# Interface mutations in a minibinder against chorismate mutase

The target is chorismate mutase from Gammaproteobacteria.

Target sequence: MNMTRHQQISPATPSTILQPMRDQLDRINTHLVDLLGERMSVCMEIAELKAAHDIPMMQPKRIVQVMDQLASHASKVGLRPDYVQSVFKLIIEETCNQEERLIQQRLGQGQRS

Starting binder sequence: SLKEIQEAFIEKGDEITAYFKRLRKKRVKEARKSGSEEAVERVKAELFKALNRALRALGSEYLSLINQ

Modelled complex:
Amino acid sequence: MNMTRHQQISPATPSTILQPMRDQLDRINTHLVDLLGERMSVCMEIAELKAAHDIPMMQPKRIVQVMDQLASHASKVGLRPDYVQSVFKLIIEETCNQEERLIQQRLGQGQRS
Amino acid sequence: SLKEIQEAFIEKGDEITAYFKRLRKKRVKEARKSGSEEAVERVKAELFKALNRALRALGSEYLSLINQ
């Protein structure tokens, strides 16, 4: 009496075919987040110096220069300049959030007397 | 134009900064006459916060405009 088992179909599924490229994207995405963390860390070190020297966090000439440089570099790597600038708008907005928290925290430091 | 938006951003930033520099000088002088060193430091800290909020609002406006 022979019973036929269900045959396991070896995967040529979309998942299997795409997995090597999905693994590459996963590594790229991790690296992007790591760089955002590093950028925030450097920005916050600069923010401490700015606060200590009464230098405002927002520097209009610097922002203009940075956004122009980003647009130029975007073109060199085949990305739309407006797309890259929109990404950096979000990045800069979160940096501004953290800088504002730093300023508010320093106001609270007056409790030490 | 983009150039006009950039120039306005920089010019307004300079105006805001200059305004707060004058205000800080006046308010610190007043605080020193009637207050402790703690009162002077509070004025400095509060004006720094106000300056940063004003410049942040200006910067947010600029960033919104350049992607339209």

All structures and binding effects described here are computed predictions, not measurements.

## Candidate 1

The combination p.Ala45Tyr + p.Arg56Asp + p.Leu63Asp is expected to reduce affinity relative to the starting design, which remains the current lead. Binder Asp56 forfeits the arginine's salt bridge to target Glu100 and hydrogen bond to Asn97. Binder Asp63 gives up packing against target Met67 and Lys89 and lies near the similarly charged Glu93. These costs probably outweigh the closer contact of binder Tyr45 with target Leu107.

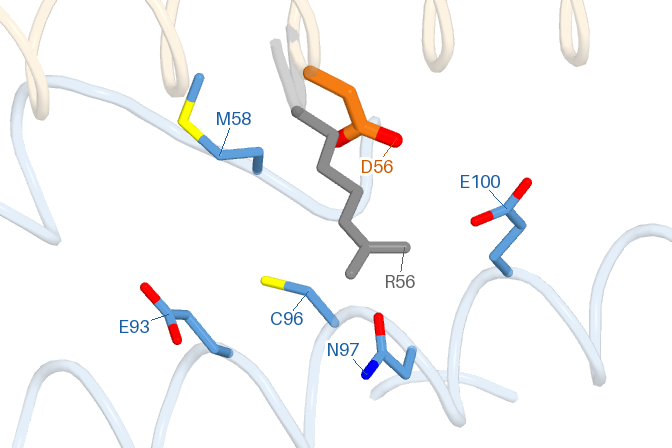
The p.Arg56Asp site, with the old side chain gray, the new one orange and target residues, including Asn97 and Glu100, blue. Dashes in these pictures mark polar contacts in a single prediction; the text goes by what most predictions agree on, which may be fewer bonds.

## Candidate 2

Predicted affinity is lower with p.Ala45Trp + p.Phe48Asp + p.Gly59Met. Binder Phe48 rests against target Ala51, Asp54, Ile55, Met57 and Ile103, whereas aspartate only grazes Ile103. Binder Trp45 and Met59 both add packing, but apparently too little to compensate for vacating this largely nonpolar patch.

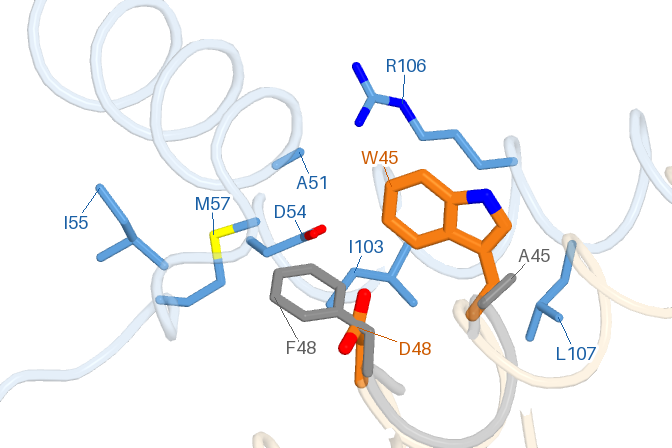
Mutations p.Phe48Asp + p.Ala45Trp beside target Ala51, Ile55, Ile103 and Leu107.

## Candidate 3

The pair p.Phe48Tyr + p.Leu63Phe is favored by the calculation and becomes the current lead. Binder Tyr48 keeps most of the ring's packing and adds a hydrogen bond to the backbone of target Ile55. Binder Phe63 retains target Lys89 and exchanges Met67 for Ile63 and Ile92. Either the new polar anchor or the altered hydrophobic fit could account for the gain.

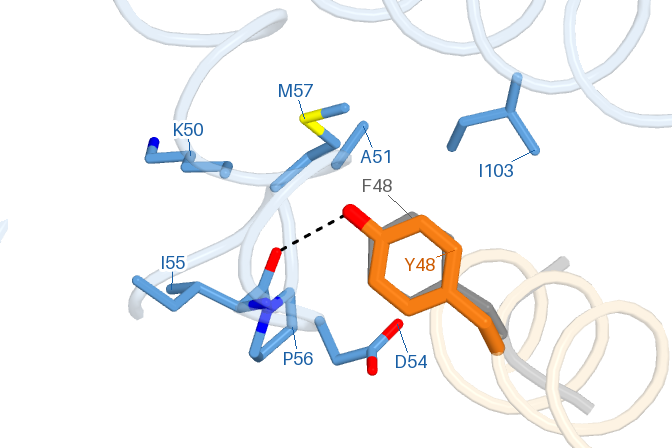
Mutation p.Phe48Tyr among target Ala51, Asp54, Ile55 and Ile103.

## Candidate 4

With p.Gln6Thr + p.Phe63Ile, predicted affinity is essentially unchanged, and the current lead is kept. Binder Thr6 still touches target Val64 but lacks the hydrogen bond to Asp68. The binder's new isoleucine covers target Ile63, Met67, Lys89 and Ile92. Unless opposing effects cancel, that hydrogen bond is dispensable and binder position 63 need not be aromatic.

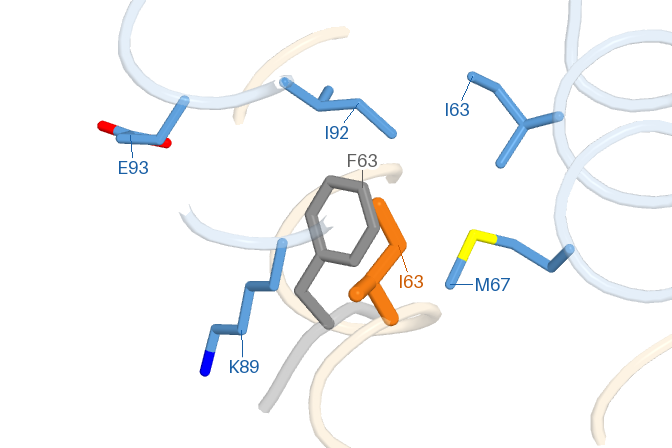
Mutation p.Phe63Ile facing target Ile63, Met67, Lys89 and Ile92.

## Candidate 5

Together, p.Phe9Tyr + p.Lys49Gln are expected to enhance affinity, and both are carried forward. Binder Tyr9 meets target Pro60, Ile63 and Val64, just as phenylalanine does. Binder Gln49 settles against target Ile103, leaving Gln104 and Leu107. Next to it, binder Tyr48 gains hydrogen bonds to the target backbone at Lys50 and Ala51, so the benefit may be partly indirect.

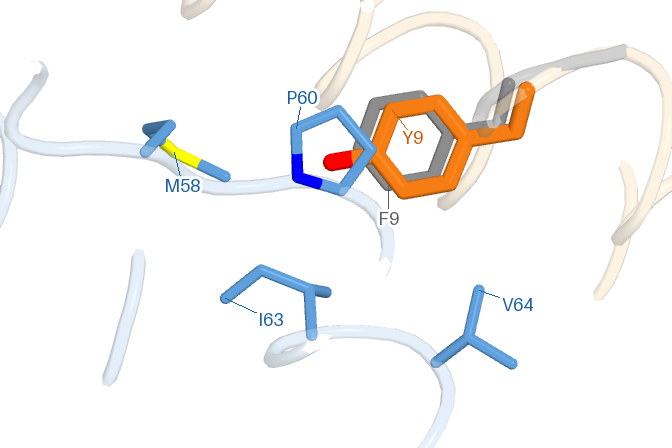
Mutation p.Phe9Tyr beside target Pro60, Ile63 and Val64.

## Candidate 6

The calculation strongly disfavors p.Gln49Trp + p.Tyr62Ala. Binder Trp49 spreads across target Glu100, Ile103, Gln104 and Leu107, but truncating binder Tyr62 removes its packing against target Ile63 and Val64. Loss of that ring is a plausible cause, although the bulky tryptophan may carry its own cost.

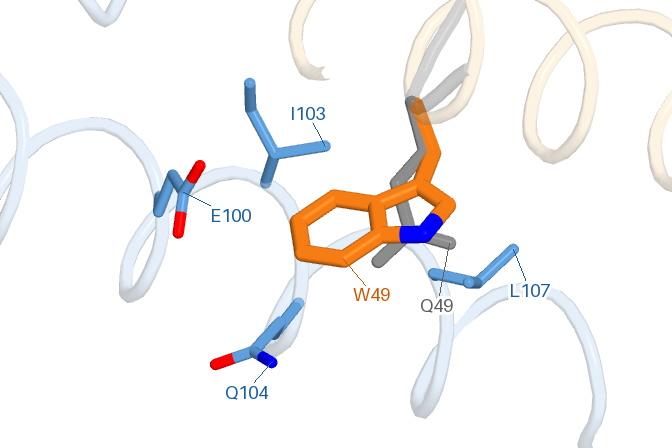
Mutation p.Gln49Trp with target Glu100, Ile103, Gln104 and Leu107.

## Candidate 7

Predicted affinity is far lower for p.Arg24Lys + p.Leu55Lys + p.Tyr62Arg. In the current lead, binder Arg24 forms a salt bridge with target Asp54, while binder Leu55 and Tyr62 cover target Pro60's neighboring surface at Pro56, Ile63 and Val64. The mutant cannot be placed reliably on the target, so its contacts are unknown. Introducing charges against nonpolar surfaces is one possible explanation.

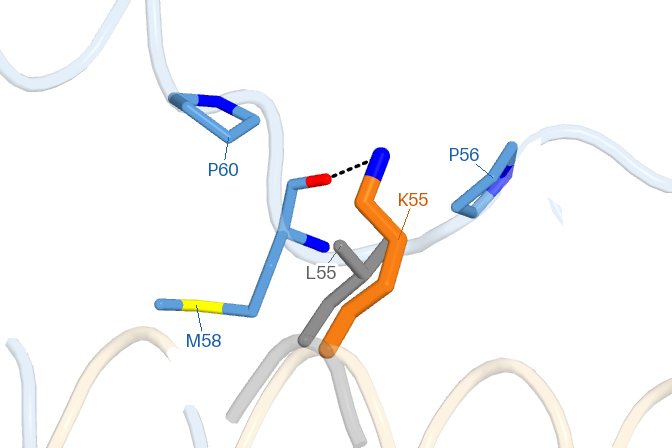
Mutation p.Leu55Lys with target Pro56, Met58 and Pro60.

## Candidate 8

The set p.Gln6Asp + p.Glu38Asp + p.Asn52Asp is disfavored by the calculation. Binder Asp6 replaces a hydrogen bond to target Asp68 with likely charge repulsion. Binder Asp52 loses the bond to the backbone of target Met57, perhaps because a carboxylate lacks the amide's hydrogen bond donor. Binder position 38 has little target contact in either form.

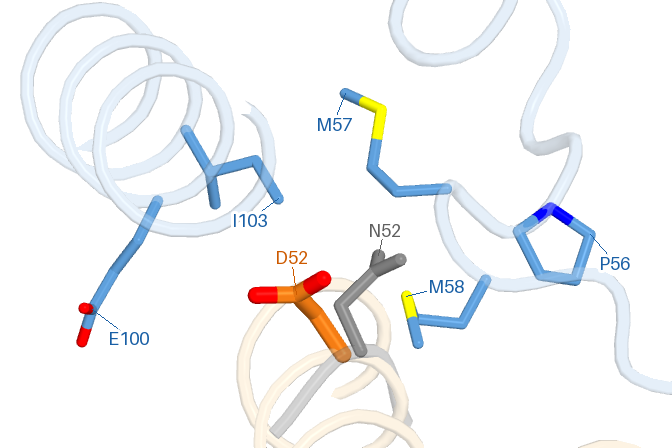
Mutation p.Asn52Asp near target Met57 and Ile103.

## Candidate 9

Introducing p.Leu51Phe + p.Tyr62Gln + p.Phe63Asn is expected to reduce affinity sharply. Binder Gln62 makes no lasting contact, and binder Asn63 keeps target Lys89 but loses Ile63, Met67 and Ile92. Better packing of binder Phe51 on target Pro56 does not rescue the design. The polar amides appear to be poor substitutes for rings on this hydrophobic surface.

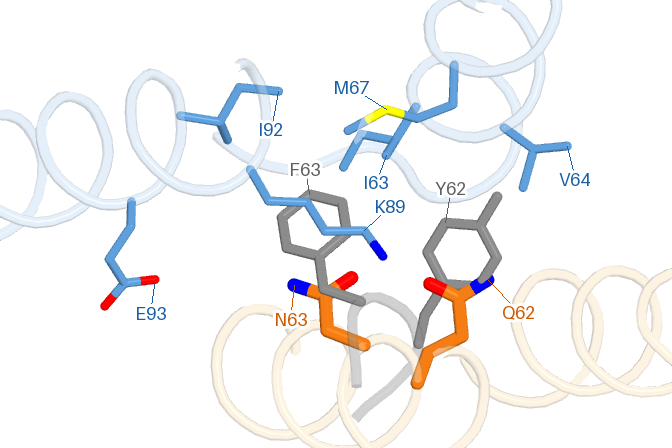
Mutations p.Phe63Asn + p.Tyr62Gln opposite target Ile63, Val64, Met67 and Ile92.

## Candidate 10

For p.Gln6Asn + p.Tyr48Asp, predicted affinity is much lower. Binder Asp48 loses the tyrosine's packing and backbone hydrogen bonds and puts a negative charge beside target Asp54. Binder Asn6 loses the bond to target Asp68, but candidate 4 tolerates that loss, which suggests that binder position 48 matters more.

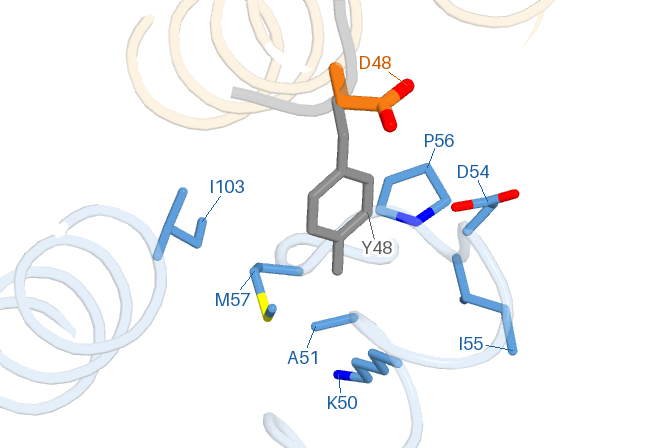
Mutation p.Tyr48Asp among target Lys50, Ala51, Asp54 and Ile55.

## Candidate 11

The calculation disfavors p.Tyr48Ile + p.Leu55Phe + p.Asn67Ile. Binder Ile48 touches only target Asp54 and Pro56 and has no hydroxyl to offer the backbone. Binder Phe55 extends to target Met58 and Pro60, and binder Ile67 lies against target Gln85, Ser86 and Lys89. As in candidate 2, extra packing elsewhere seems unable to replace the ring at binder position 48.

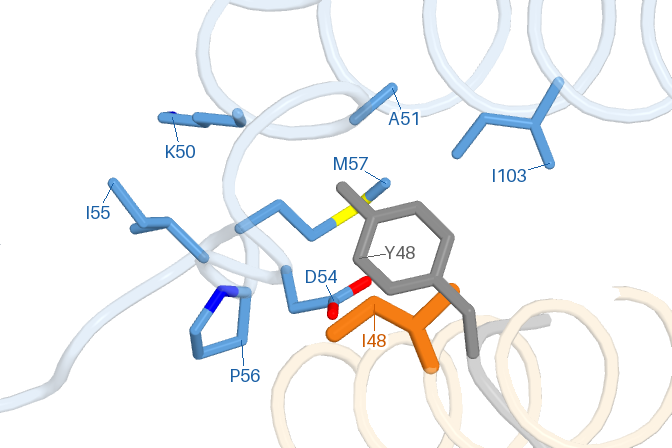
Mutation p.Tyr48Ile near target Asp54, Ile55 and Pro56.

## Candidate 12

A large reduction in affinity is expected from p.Glu46Asn + p.Tyr48Trp. Binder Trp48 retains much of the packing and the backbone bond to target Ile55, but not those to Lys50 and Ala51. Binder Asn46 loses only a marginal contact, while binder Arg53 loses its salt bridge to target Glu100. The larger ring may shift the helix, although the contacts do not fully explain so large an effect.

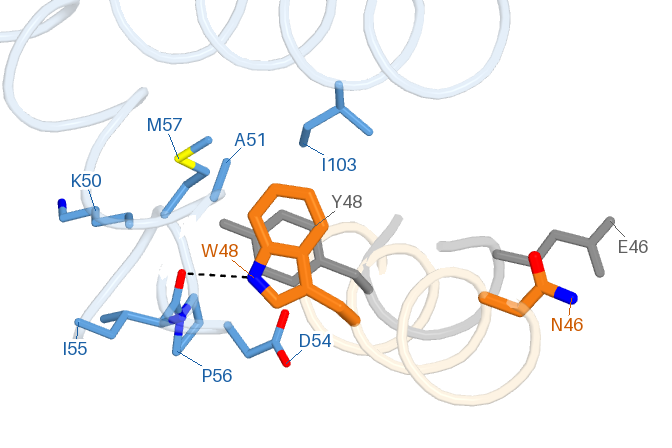
Mutations p.Tyr48Trp + p.Glu46Asn with target Lys50, Ala51, Ile55 and Met57.

## Candidate 13

The combination p.Tyr9Leu + p.Gln49Trp + p.Arg53Asn is heavily disfavored by the calculation. Binder Leu9 keeps target Pro60 but not Ile63 or Val64, and neighboring binder Ile10 also loses packing. Binder Asn53 cannot maintain the salt bridge to target Glu100. Binder Trp49 again broadens its contacts, so more surface touched at one position does not ensure a better prediction.

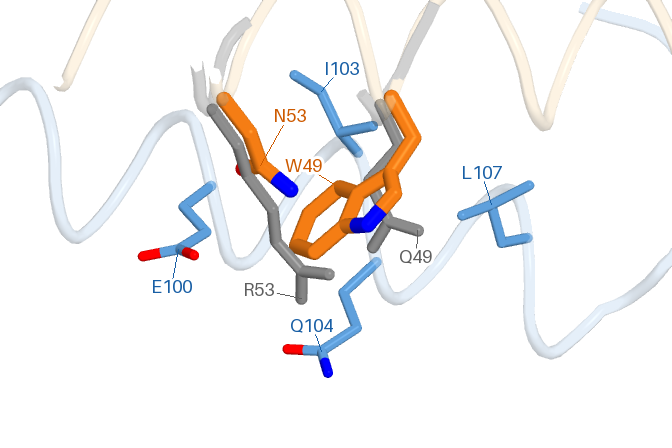
Mutations p.Gln49Trp + p.Arg53Asn facing target Glu100, Ile103 and Gln104.

## Candidate 14

Predicted affinity is higher with p.Ala45Leu + p.Ser60Gln + p.Asn67Leu, and this candidate becomes the current lead. Both leucines turn glancing contacts into packing: binder Leu45 against target Arg106 and Leu107, and binder Leu67, in the terminal loop, against target Gln85, Ser86 and Lys89. Binder Gln60 only brushes target Glu93, while binder Arg42 gains a hydrogen bond to the backbone of target Leu107. The gain plausibly comes from extending the interface while leaving its center intact.

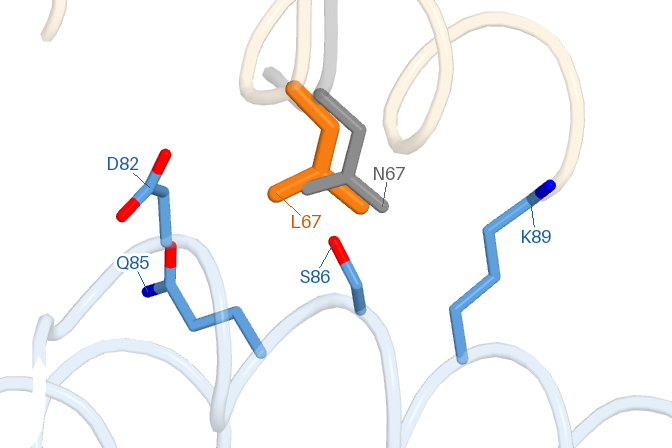
Mutation p.Asn67Leu beside target Gln85, Ser86 and Lys89.

## Candidate 15

The pair p.Arg42Glu + p.Phe63Gln is expected to reduce affinity. Binder Glu42 loses the backbone bond to target Leu107. Binder Gln63 still reaches target Met67 and Lys89 but not Ile63 or Ile92. The mutations are not separated, but the result agrees with those for other polar residues at binder position 63.

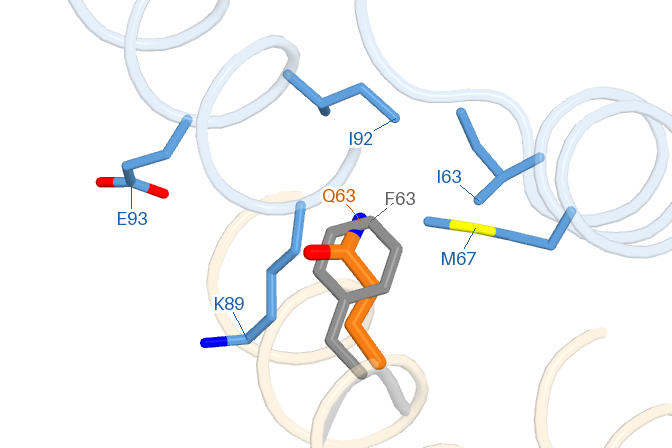
Mutation p.Phe63Gln opposite target Ile63, Met67, Lys89 and Ile92.

## Candidate 16

With p.Gln6Leu + p.Tyr9Asp, predicted affinity is far lower. Neither new residue holds a stable contact, and binder Ile10 separates from target Pro60. The binder's first helix thus loses much of its footing, probably in part because a short, charged side chain suits target Pro60, Ile63 and Val64 poorly.

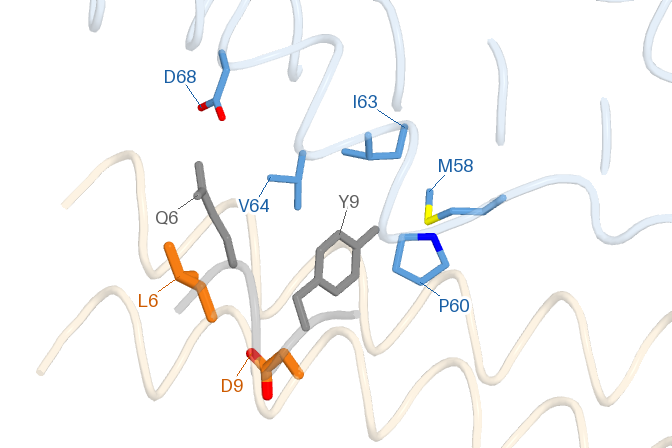
Mutations p.Tyr9Asp + p.Gln6Leu with target Pro60, Ile63, Val64 and Asp68.

## Candidate 17

The mutations p.Tyr9Ile + p.Leu67Tyr are strongly disfavored by the calculation. Binder Ile9 merely grazes target Pro60, and binder Tyr67 trades target Ser86 for Met67. Binder Arg56 also loses its salt bridge to target Glu100. Taken with candidate 13, this suggests that hydrophobicity alone is insufficient at binder position 9 and that the reach of a ring matters.

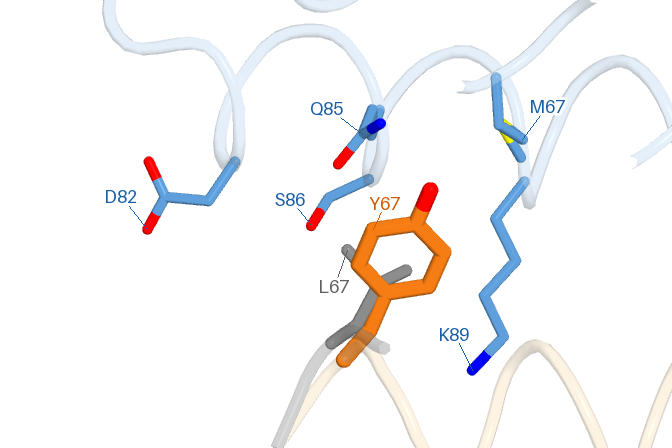
Mutation p.Leu67Tyr near target Met67, Gln85, Ser86 and Lys89.

## Candidate 18

Lower affinity is predicted for p.Ile10Leu + p.Tyr48Phe + p.Gln49Met. Binder Phe48 keeps the tyrosine's packing partners but none of its backbone hydrogen bonds, consistent with a role for the hydroxyl. Other changes may contribute: binder Leu10 loses target Val64, binder Met49 moves from target Leu107 toward Glu100 and Gln104, and binder Arg42 loses its hydrogen bond.

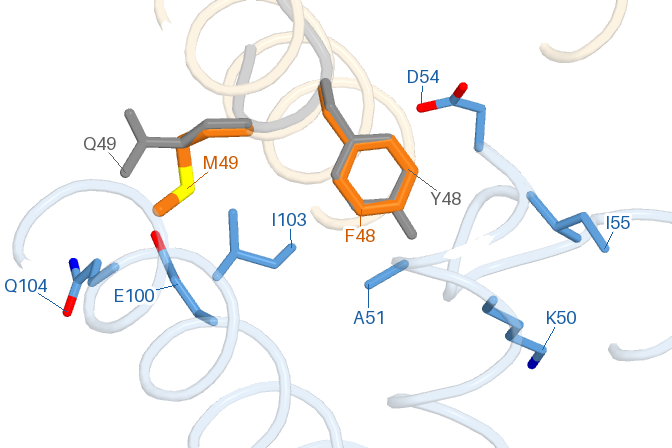
Mutations p.Tyr48Phe + p.Gln49Met among target Lys50, Ala51, Ile55, Ile103 and Gln104.

## Final design and target preferences

Candidate 14 is the best design overall, with much higher predicted affinity than the start. It carries p.Phe9Tyr + p.Ala45Leu + p.Phe48Tyr + p.Lys49Gln + p.Ser60Gln + p.Leu63Phe + p.Asn67Leu.

Final binder sequence: SLKEIQEAYIEKGDEITAYFKRLRKKRVKEARKSGSEEAVERVKLELYQALNRALRALGQEYFSLILQ

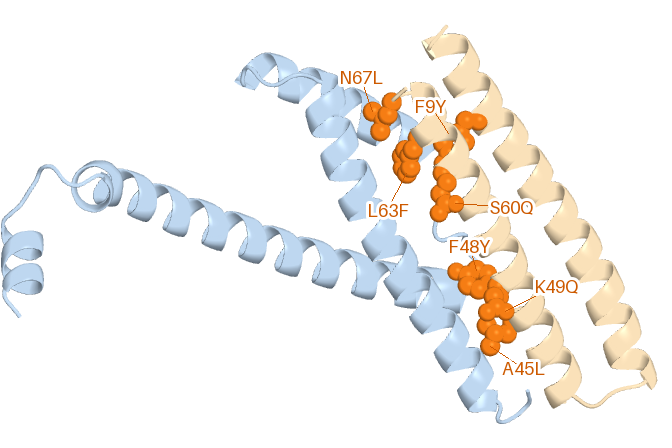
The final complex, with the target pale blue, the binder pale orange and side chains that differ from the start shown as orange spheres.

Because every candidate combines mutations, preferences at single positions are inferences. The predictions favor tyrosine at binder position 48, where it both covers the patch around target Ala51, Ile55 and Ile103 and hydrogen bonds to the backbone. They favor aromatic rings at binder positions 9 and 62, over target Ile63 and Val64, and a hydrophobic residue such as phenylalanine or isoleucine at binder position 63, against target Met67 and Ile92.

Around these anchors, the favored designs keep binder Asn52 bonded to the backbone of target Met57, binder Arg53 and Arg56 paired with target Glu100, and binder Arg24 paired with target Asp54. On the binder, Ile10, Gln49 and Leu55 supply further packing, and leucines at 45 and 67 extend the edges.

The predictions disfavor acidic side chains near target Asp54, Asp68 or Glu93, polar replacements on the hydrophobic patches, and tryptophan at binder positions 48 and 49. Added peripheral packing is favored only in designs that preserve the central anchors.